# Designing a minibinder for a Nocardia enoyl-CoA hydratase-related protein

The surface this binder covers is an exposed strand edge, flanked by an alanine-rich helical stretch on one side and a mix of nonpolar and positively charged side chains on the other. It belongs to an enoyl-CoA hydratase-related protein from Nocardia, and the sequence shown may be only one domain. All structures and binding outcomes here come from computation rather than experiment.

Target: MSNNDSAVPAAEPTATRFTAVQDGKVLRITITNPKRKNAIDYDTMVALGDTFRSAAEDRAVRAIVLTGEGGDFCTGADLSASADEARRGITSDMVMDAANRLVRAIVDAPVPVIARIRGAAAGVGVGIALAAAQGYAREDSDM

Starting binder, 94 residues: DDDDGPFRVRFVPLDGDDDDDDRRRRAKAALLILEDPAGNRIYLAAAYIVDDDDDDDRARRRLTGVIYFDDNGNHDLNDIVEAIIRAHDRLRAQ

Folding the sequences together gives this model.
Amino acid sequence: MSNNDSAVPAAEPTATRFTAVQDGKVLRITITNPKRKNAIDYDTMVALGDTFRSAAEDRAVRAIVLTGEGGDFCTGADLSASADEARRGITSDMVMDAANRLVRAIVDAPVPVIARIRGAAAGVGVGIALAAAQGYAREDSDM
Amino acid sequence: DDDDGPFRVRFVPLDGDDDDDDRRRRAKAALLILEDPAGNRIYLAAAYIVDDDDDDDRARRRLTGVIYFDDNGNHDLNDIVEAIIRAHDRLRAQ
């Protein structure tokens, strides 16, 4: 069943489009897809969720700052990735599930998650921002 | 006045705990008001949770999230983040 040599590391995802840098007690996460207003694909959603969950267990992290590179925060799912995702067997339900798990990881974080918003926020980007203000309210996230 | 950071921070819950009914583990709305030495203010939308291991006297609040609209980049992001951490730490100690 093995296979073929072209299946390099098990269909590993394409490069995830964020960086996470710990600067003292602050974990700084930047979404790095500015050409598409920081839309995020499936692999990025999954890796971001894992990053928030790992940070939740790291006692050195006292706050998490989330922002987008360039002039926009995050416009949601990267629709330009949809065809490639479908070829890999990633359905739209799986994408929505990954987005929901990312939002849940933010809500469950034991330290403040600070959404630094510039420019556009839409789709799951609004969900990320609302996770920071969950439950009460106002939709002042520029929507 | 002349503390170590440029911002004083004040936490202002937007609904009284009583008014919300009270699903205890839900995030509640607040404002953070950051004031610099010149008296300029930044208003941040925030959410907090009341951890309910104890009665009111032992309830511990913690910030869960903050939205910072960064108009024009007029402020050092590090200073904003430090003020938020101070507010969070104060809530947890009170």

The binder's fourth strand pairs with target Val113, Ala115 and Ile117, and its helix lies alongside. Each step applies mutations to the baseline, the best binder so far, and is compared with it.

## The paired strand and neighboring helix

What happens with Y68K and I84A? The design is predicted to bind far worse. Binder Lys68 keeps the backbone hydrogen bonds to target Ala115 and Ile117, but loses the tyrosine's packing against target Arg116, where a positive charge may be unwelcome. In the helix, Ala84 still reaches target Ile114 and adds Pro112.

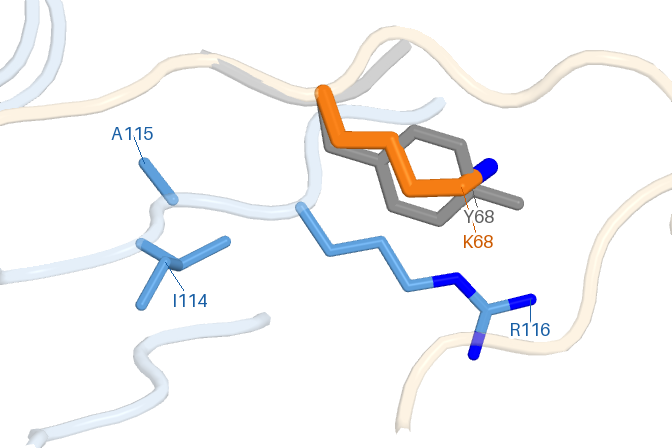
Y68K near target Ile114, Ala115 and Arg116, with the old side chain gray, the new one orange and target residues blue. In every panel, a dashed line is a polar contact in that particular model; some don't hold up in repeat predictions, and the text doesn't count them.

How do K28R, L77M, I84V and R92K compare? Predicted affinity is about the same, so the baseline stands. The binder shifts, with its Met77 adding target Val65 and its Val84 adding target Pro112. Lys92 no longer sits near the like charge of target Arg62, and position 28 stays off the interface. Modest nonpolar swaps in the helix appear tolerated.

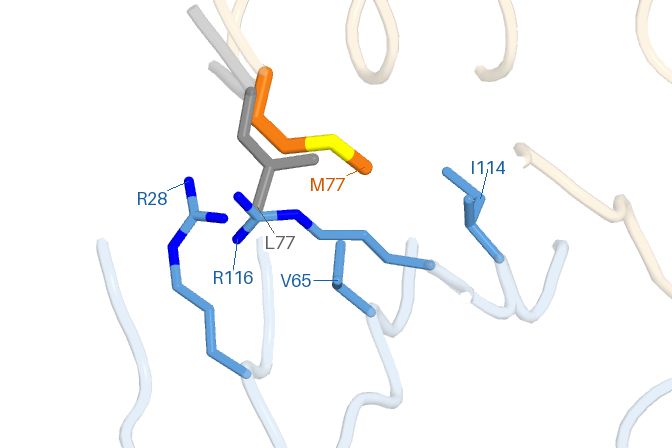
L77M beside target Arg28, Val65, Ile114 and Arg116.

What follows from A38N, Y68F, H88F and R92L? Predicted affinity is far lower. Binder Phe68 rests on target Ala115 without the tyrosine's backbone hydrogen bonds, and Thr64 loses its pairing with target Val113. Phe88 keeps target Pro112, while positions 38 and 92 make no steady contact. Frayed strand pairing is a plausible cause, though removing a hydroxyl does not obviously explain it.

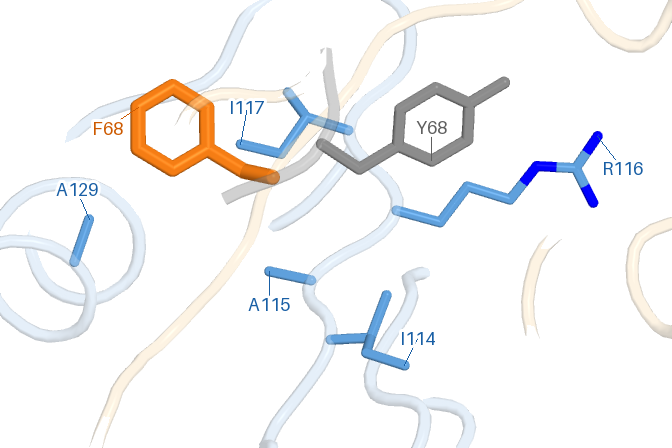
Y68F beside target Ile114, Ala115, Arg116 and Ile117.

What do V66M, I67L, F69L and V81A do? This variant is predicted to bind far worse, and no reliable bound arrangement emerges. In the baseline, binder Val66 pairs with the target strand, Ile67 and Phe69 touch target Ile117, and Val81 sits against target Val26, Val65 and Ile114. Valine and isoleucine branch close to the backbone and favor strands, so replacing them may weaken the paired edge.

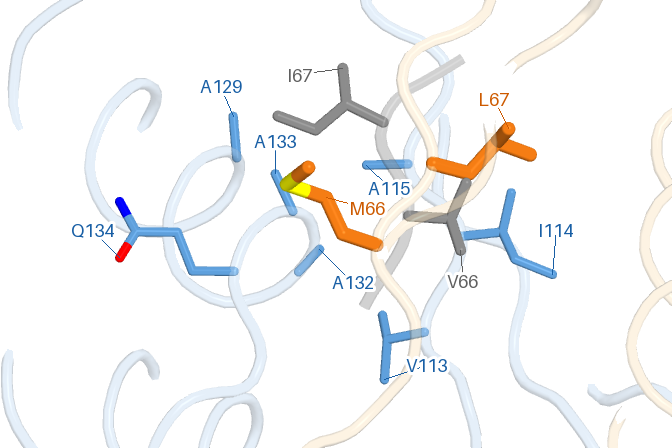
V66M and I67L near target Val113, Ala115, Ala129 and Ala133.

## The ends of the strand and the alanine-rich stretch

How does the binder fare with D15L and D70Y? It is predicted to bind worse. Binder Asp70 forms a salt bridge with target Arg116 and backbone hydrogen bonds with Ile117; tyrosine gives these up to lean on target Arg118, and the binder moves. Position 15 has no steady contact either way, so the lost anchor is the likelier cause.

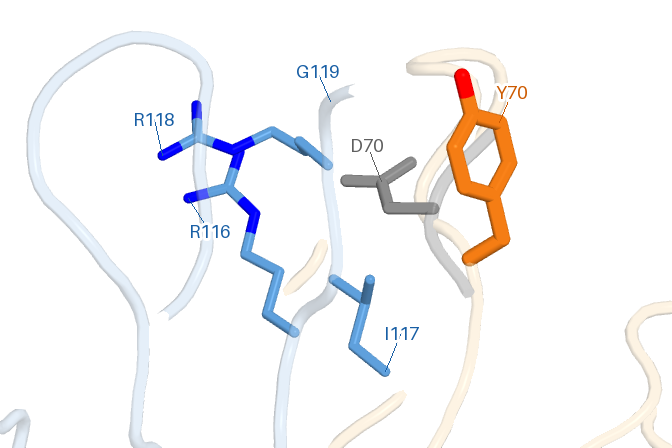
D70Y near target Arg116, Ile117 and Arg118.

What about A46Q, A47F, R62K and E82Q? Predicted affinity drops sharply. Binder Lys62 lacks the arginine's hydrogen bond to the backbone of target Ala109, and neutral Gln82 gives up the salt bridge with target Lys25. Bulky Phe47 trades target Ala133 for Leu130, while position 46 stays clear. The polar losses may matter, but neither is tested alone.

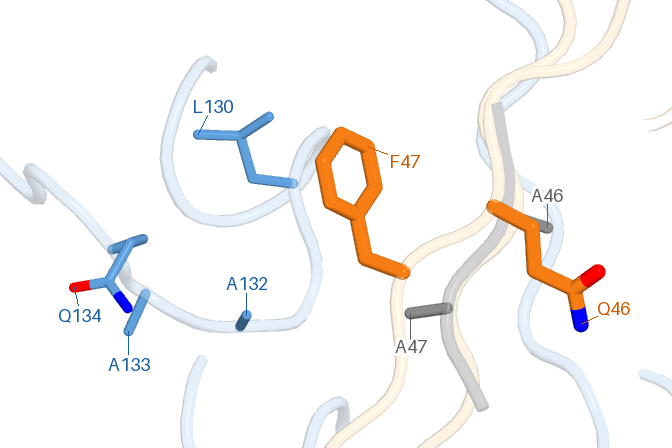
A47F and A46Q near target Leu130, Ala132, Ala133 and Gln134.

What comes of G65Q and N78D? The pair is predicted to bind better and becomes the baseline. Binder Gly65 only grazes the target, whereas glutamine packs against target Ile106, Ala131 and Ala132 and hydrogen-bonds to the backbone of Ile128, Ala131 and Ala132. Its amide seems well suited to the exposed backbone there. Binder Asp78 also turns a hydrogen bond with target Arg28 into a salt bridge, so either mutation could contribute.

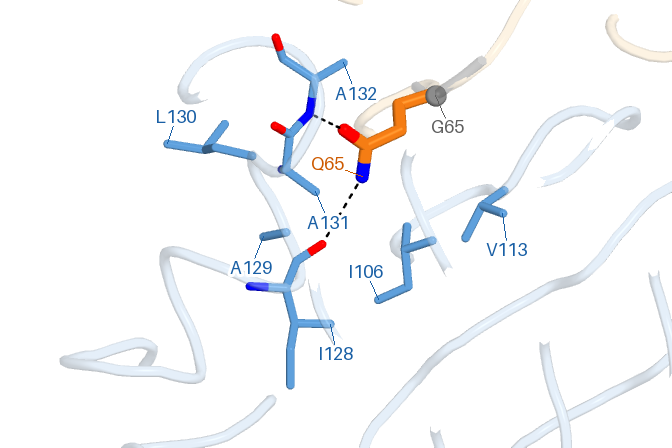
G65Q among target Ile106, Ile128, Ala131 and Ala132.

## The helix face and the target's basic residues

Where do L63Y, F69Q, L77F and D78Q lead? Predicted affinity is much lower. Binder Gln69 hardly reaches target Ile117, which phenylalanine covers, and Gln78 has only a hydrogen bond with target Arg28. Tyr63 keeps target Pro112 and Phe77 adds target Val65, but these rings evidently do not make up for the other changes.

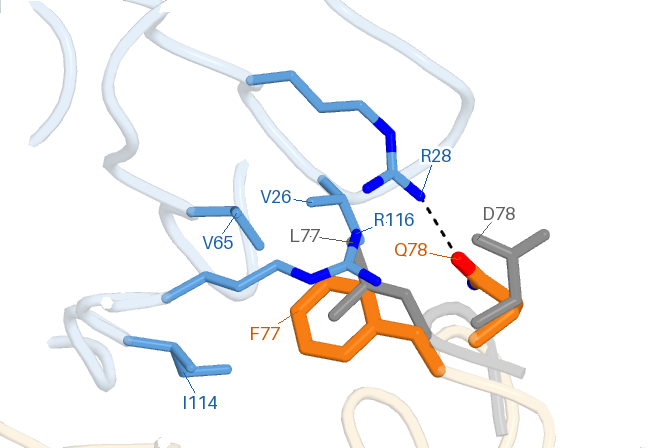
L77F and D78Q near target Arg28, Val65 and Arg116.

What is the effect of R24M and I85W? The design is predicted to bind far worse. Binder Trp85 leaves target Ala63 for Arg62, while Met24 just brushes target Asp142. Elsewhere, binder Gln65 loses its hydrogen bonds to target Ala131 and Ala132, suggesting that the large ring disturbs how the whole binder sits.

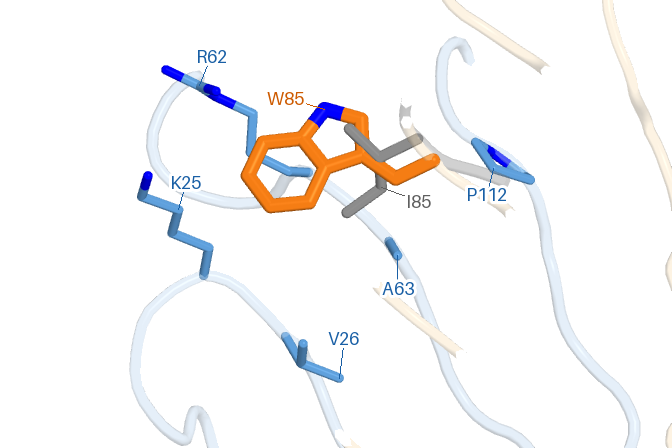
I85W near target Lys25, Arg62, Ala63 and Pro112.

What if D70Q and L77D are combined? Predicted affinity is lower. The salt bridge with target Arg116 moves from binder position 70 to 77, while Gln70 hydrogen-bonds to that arginine and keeps its pairing with target Ile117. The charge may be less useful in its new place, or the leucine's nonpolar packing may be missed.

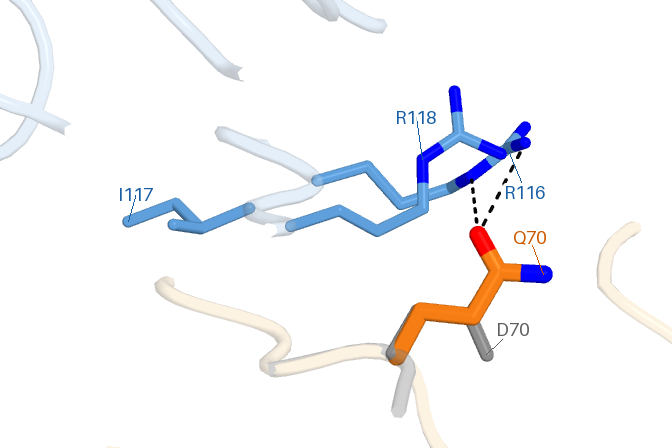
D70Q beside target Arg116, Ile117 and Arg118.

## The strand's center and the outlying loop

How do D22Y, A46Y, V66W and I67L turn out? The variant is predicted to bind far worse, with no dependable placement on the target. Binder positions 22 and 46 have no steady contact in the baseline, whereas Val66 pairs with target Val113 and Ala115, and Ile67 touches target Leu130. As with the earlier V66M and I67L combination, losing strand-favoring residues is a reasonable suspect.

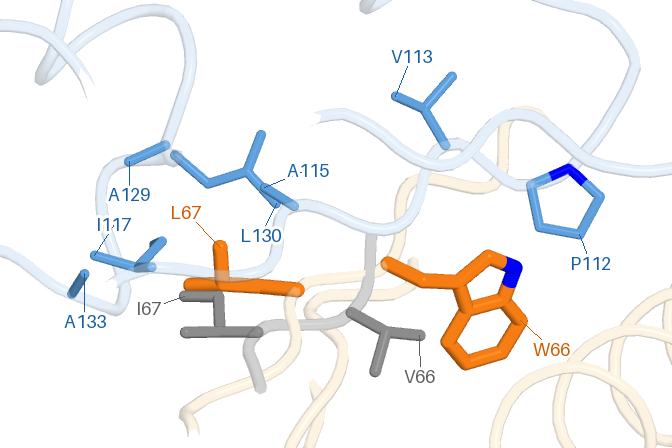
I67L and V66W near target Val113, Ala115, Ile117 and Leu130.

What do D22A and R24I bring? Predicted affinity is essentially unchanged, and the baseline stays. Neither binder loop residue holds the target beforehand, and afterward Ile24 only skims target Tyr136. These positions seem too peripheral to matter much.

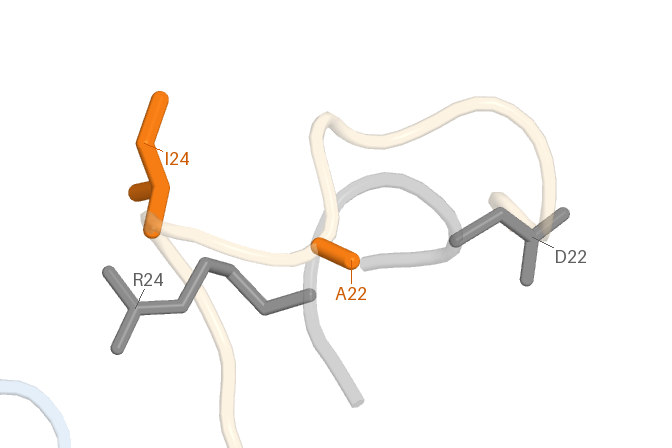
R24I and D22A, with the old binder overlaid on the new pose and no target residue near enough to draw.

What results from A29P, A45P, T64V and I67V? This design is predicted to bind better, and all four mutations enter the baseline. Binder Val64 keeps its pairing with target Val113 and adds nonpolar contact with Val107. The smaller Val67 reaches target Ile117 and Ala129 as well as Leu130. Pro29 makes no steady contact, and Pro45 grazes target Leu130. Binder Arg62 and His88 gain hydrogen bonds to the backbone of target Val107 and Pro110, respectively. A snugger strand could explain the gain, though no mutation is isolated.

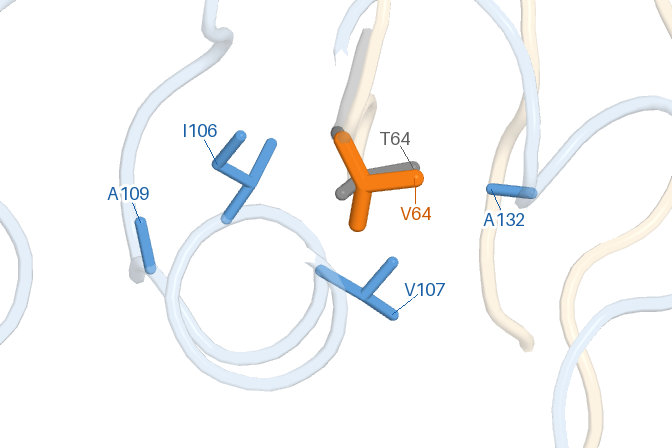
T64V near target Ile106, Val107, Ala109 and Ala132.

## Side-chain size and charge along the helix and strand

How does the design respond to L77M and D78W? It is predicted to bind about as well, and neither mutation is kept. Binder Met77 again adds target Val65. Trp78 exchanges the salt bridge with target Arg28 for packing against Asp23, Val26 and Arg28, which suggests that added surface can stand in for that charge pair.

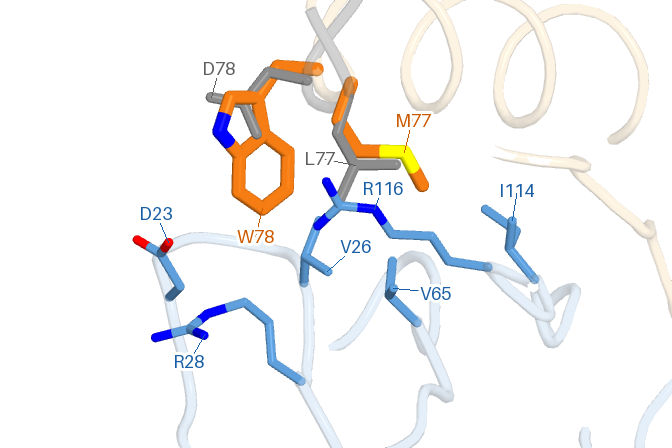
L77M and D78W near target Asp23, Val26, Arg28, Val65 and Arg116.

What happens under R25Q and I85F? Predicted affinity falls. Binder Phe85 trades target Lys25 for Val26, binder Glu82 loses its salt bridge with that lysine, and the hydrogen bonds gained in the current baseline disappear. Gln25 gives up only a glancing contact with target Arg138. Like tryptophan, phenylalanine may be too bulky at 85.

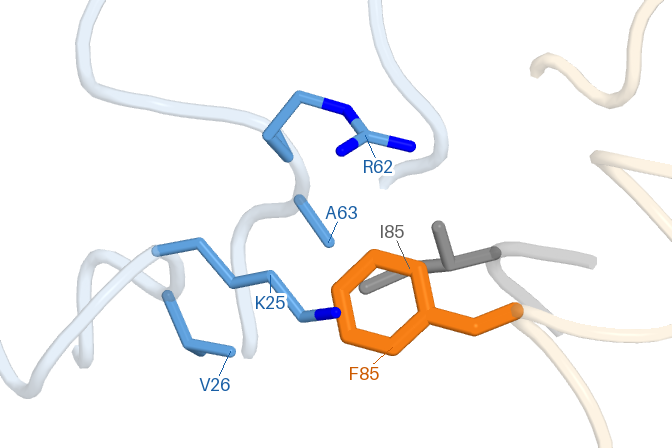
I85F beside target Lys25, Val26, Arg62 and Ala63.

How do R24D, P29Q, R62I and V66M fare? The design is predicted to bind far worse. Binder Ile62 cannot replace the arginine's hydrogen bonds to the backbone of target Val107 and Ala109, and positions 24 and 29 make no steady contact. Met66 stays paired and touches target Ile114, but the binder shifts, its Val64 and Gln65 leaving target Val107 and Ile106. Either strand mutation could be responsible.

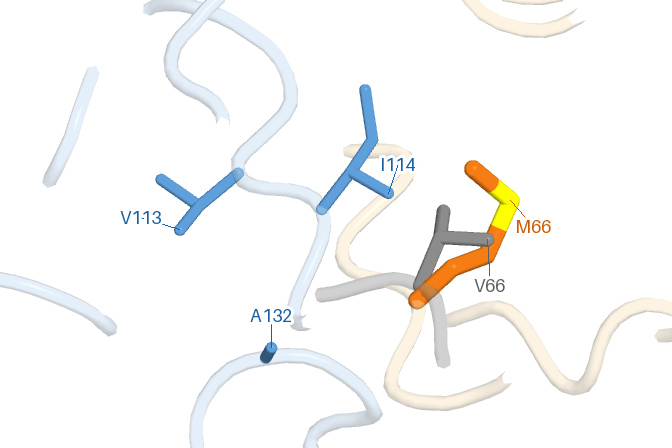
V66M near target Val113, Ile114 and Ala132.

What is the outcome of A27G, V67I, V81D and E82D? Predicted affinity is far lower. Binder Asp81 gains a salt bridge with target Arg28 but abandons Ile114, and a charge probably suits this nonpolar spot poorly. The shorter Asp82 scarcely reaches target Lys25, Ile67 loses target Ile117 and Ala129, and Gly27 only brushes target Ala132.

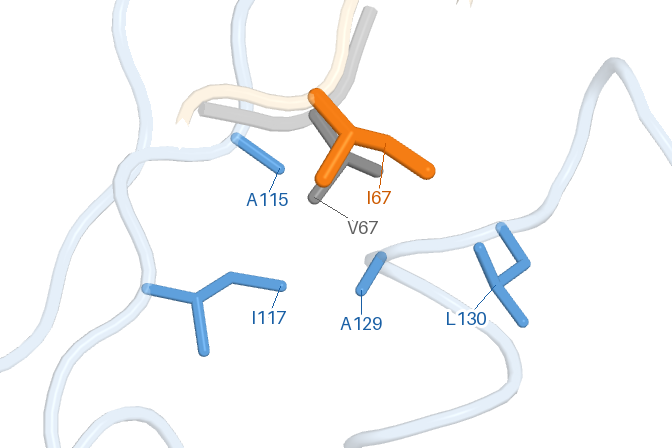
V67I near target Ala115, Ile117, Ala129 and Leu130.

What do V81F and D89V produce? The pair is predicted to bind worse. Binder Phe81 extends beyond target Ile114 to Val26, Arg28 and Val65, while Val89 forfeits the salt bridge with target Arg62. Either the ring crowds the interface or its extra packing fails to repay the lost charge pair.

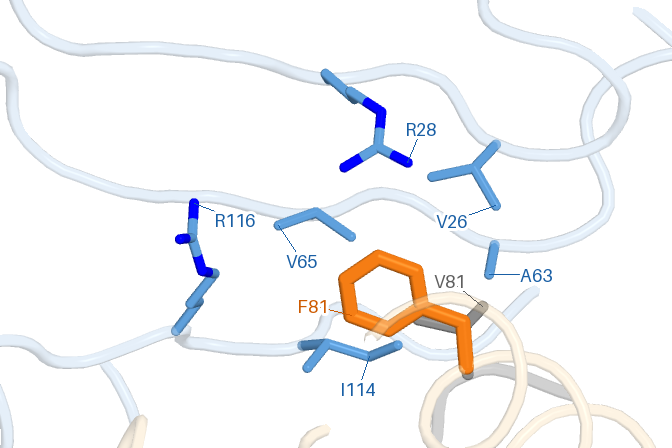
V81F among target Val26, Arg28, Val65 and Ile114.

## The whole interface

The best design carries A29P, A45P, T64V, G65Q, I67V and N78D. It is predicted to bind far better than the starting binder, with a confidently modelled interface.

Final binder: DDDDGPFRVRFVPLDGDDDDDDRRRRAKPALLILEDPAGNRIYLPAAYIVDDDDDDDRARRRLVQVVYFDDNGNHDLDDIVEAIIRAHDRLRAQ

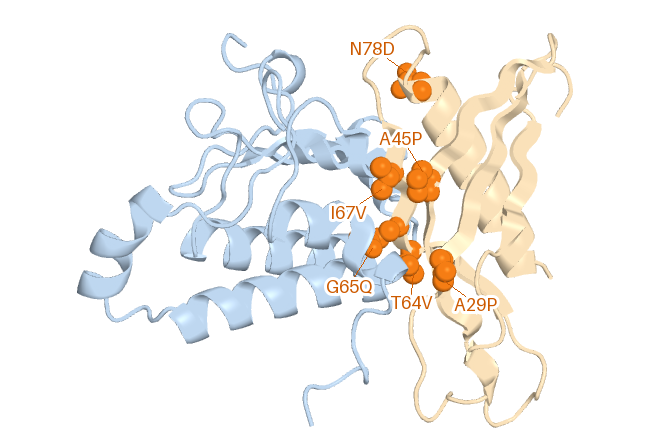
The final complex, with the target pale blue, the binder pale orange and side chains that differ from the start as orange spheres.

The predictions favor a binder strand that stays paired with target Val113, Ala115 and Ile117. That means compact valines at binder positions 64, 66 and 67, glutamine at 65 to reach the backbone from target Ile128 to Ala132, and tyrosine and phenylalanine retained at 68 and 69. At the strand's ends, they favor binder Arg62 against the backbone of target Val107 and Ala109, and binder Asp70 against target Arg116.

On the binder's helix, they favor moderate nonpolar side chains at 77, 81, 84 and 85, with Glu82 and Asp89 facing target Lys25 and Arg62. Position 78 appears to accept either aspartate or tryptophan beside target Arg28. Since mutations come in groups, these preferences are inferences, but the predictions argue against larger residues at 66, leucine at 67, aromatic rings at 85, and acidic residues at 77 or 81.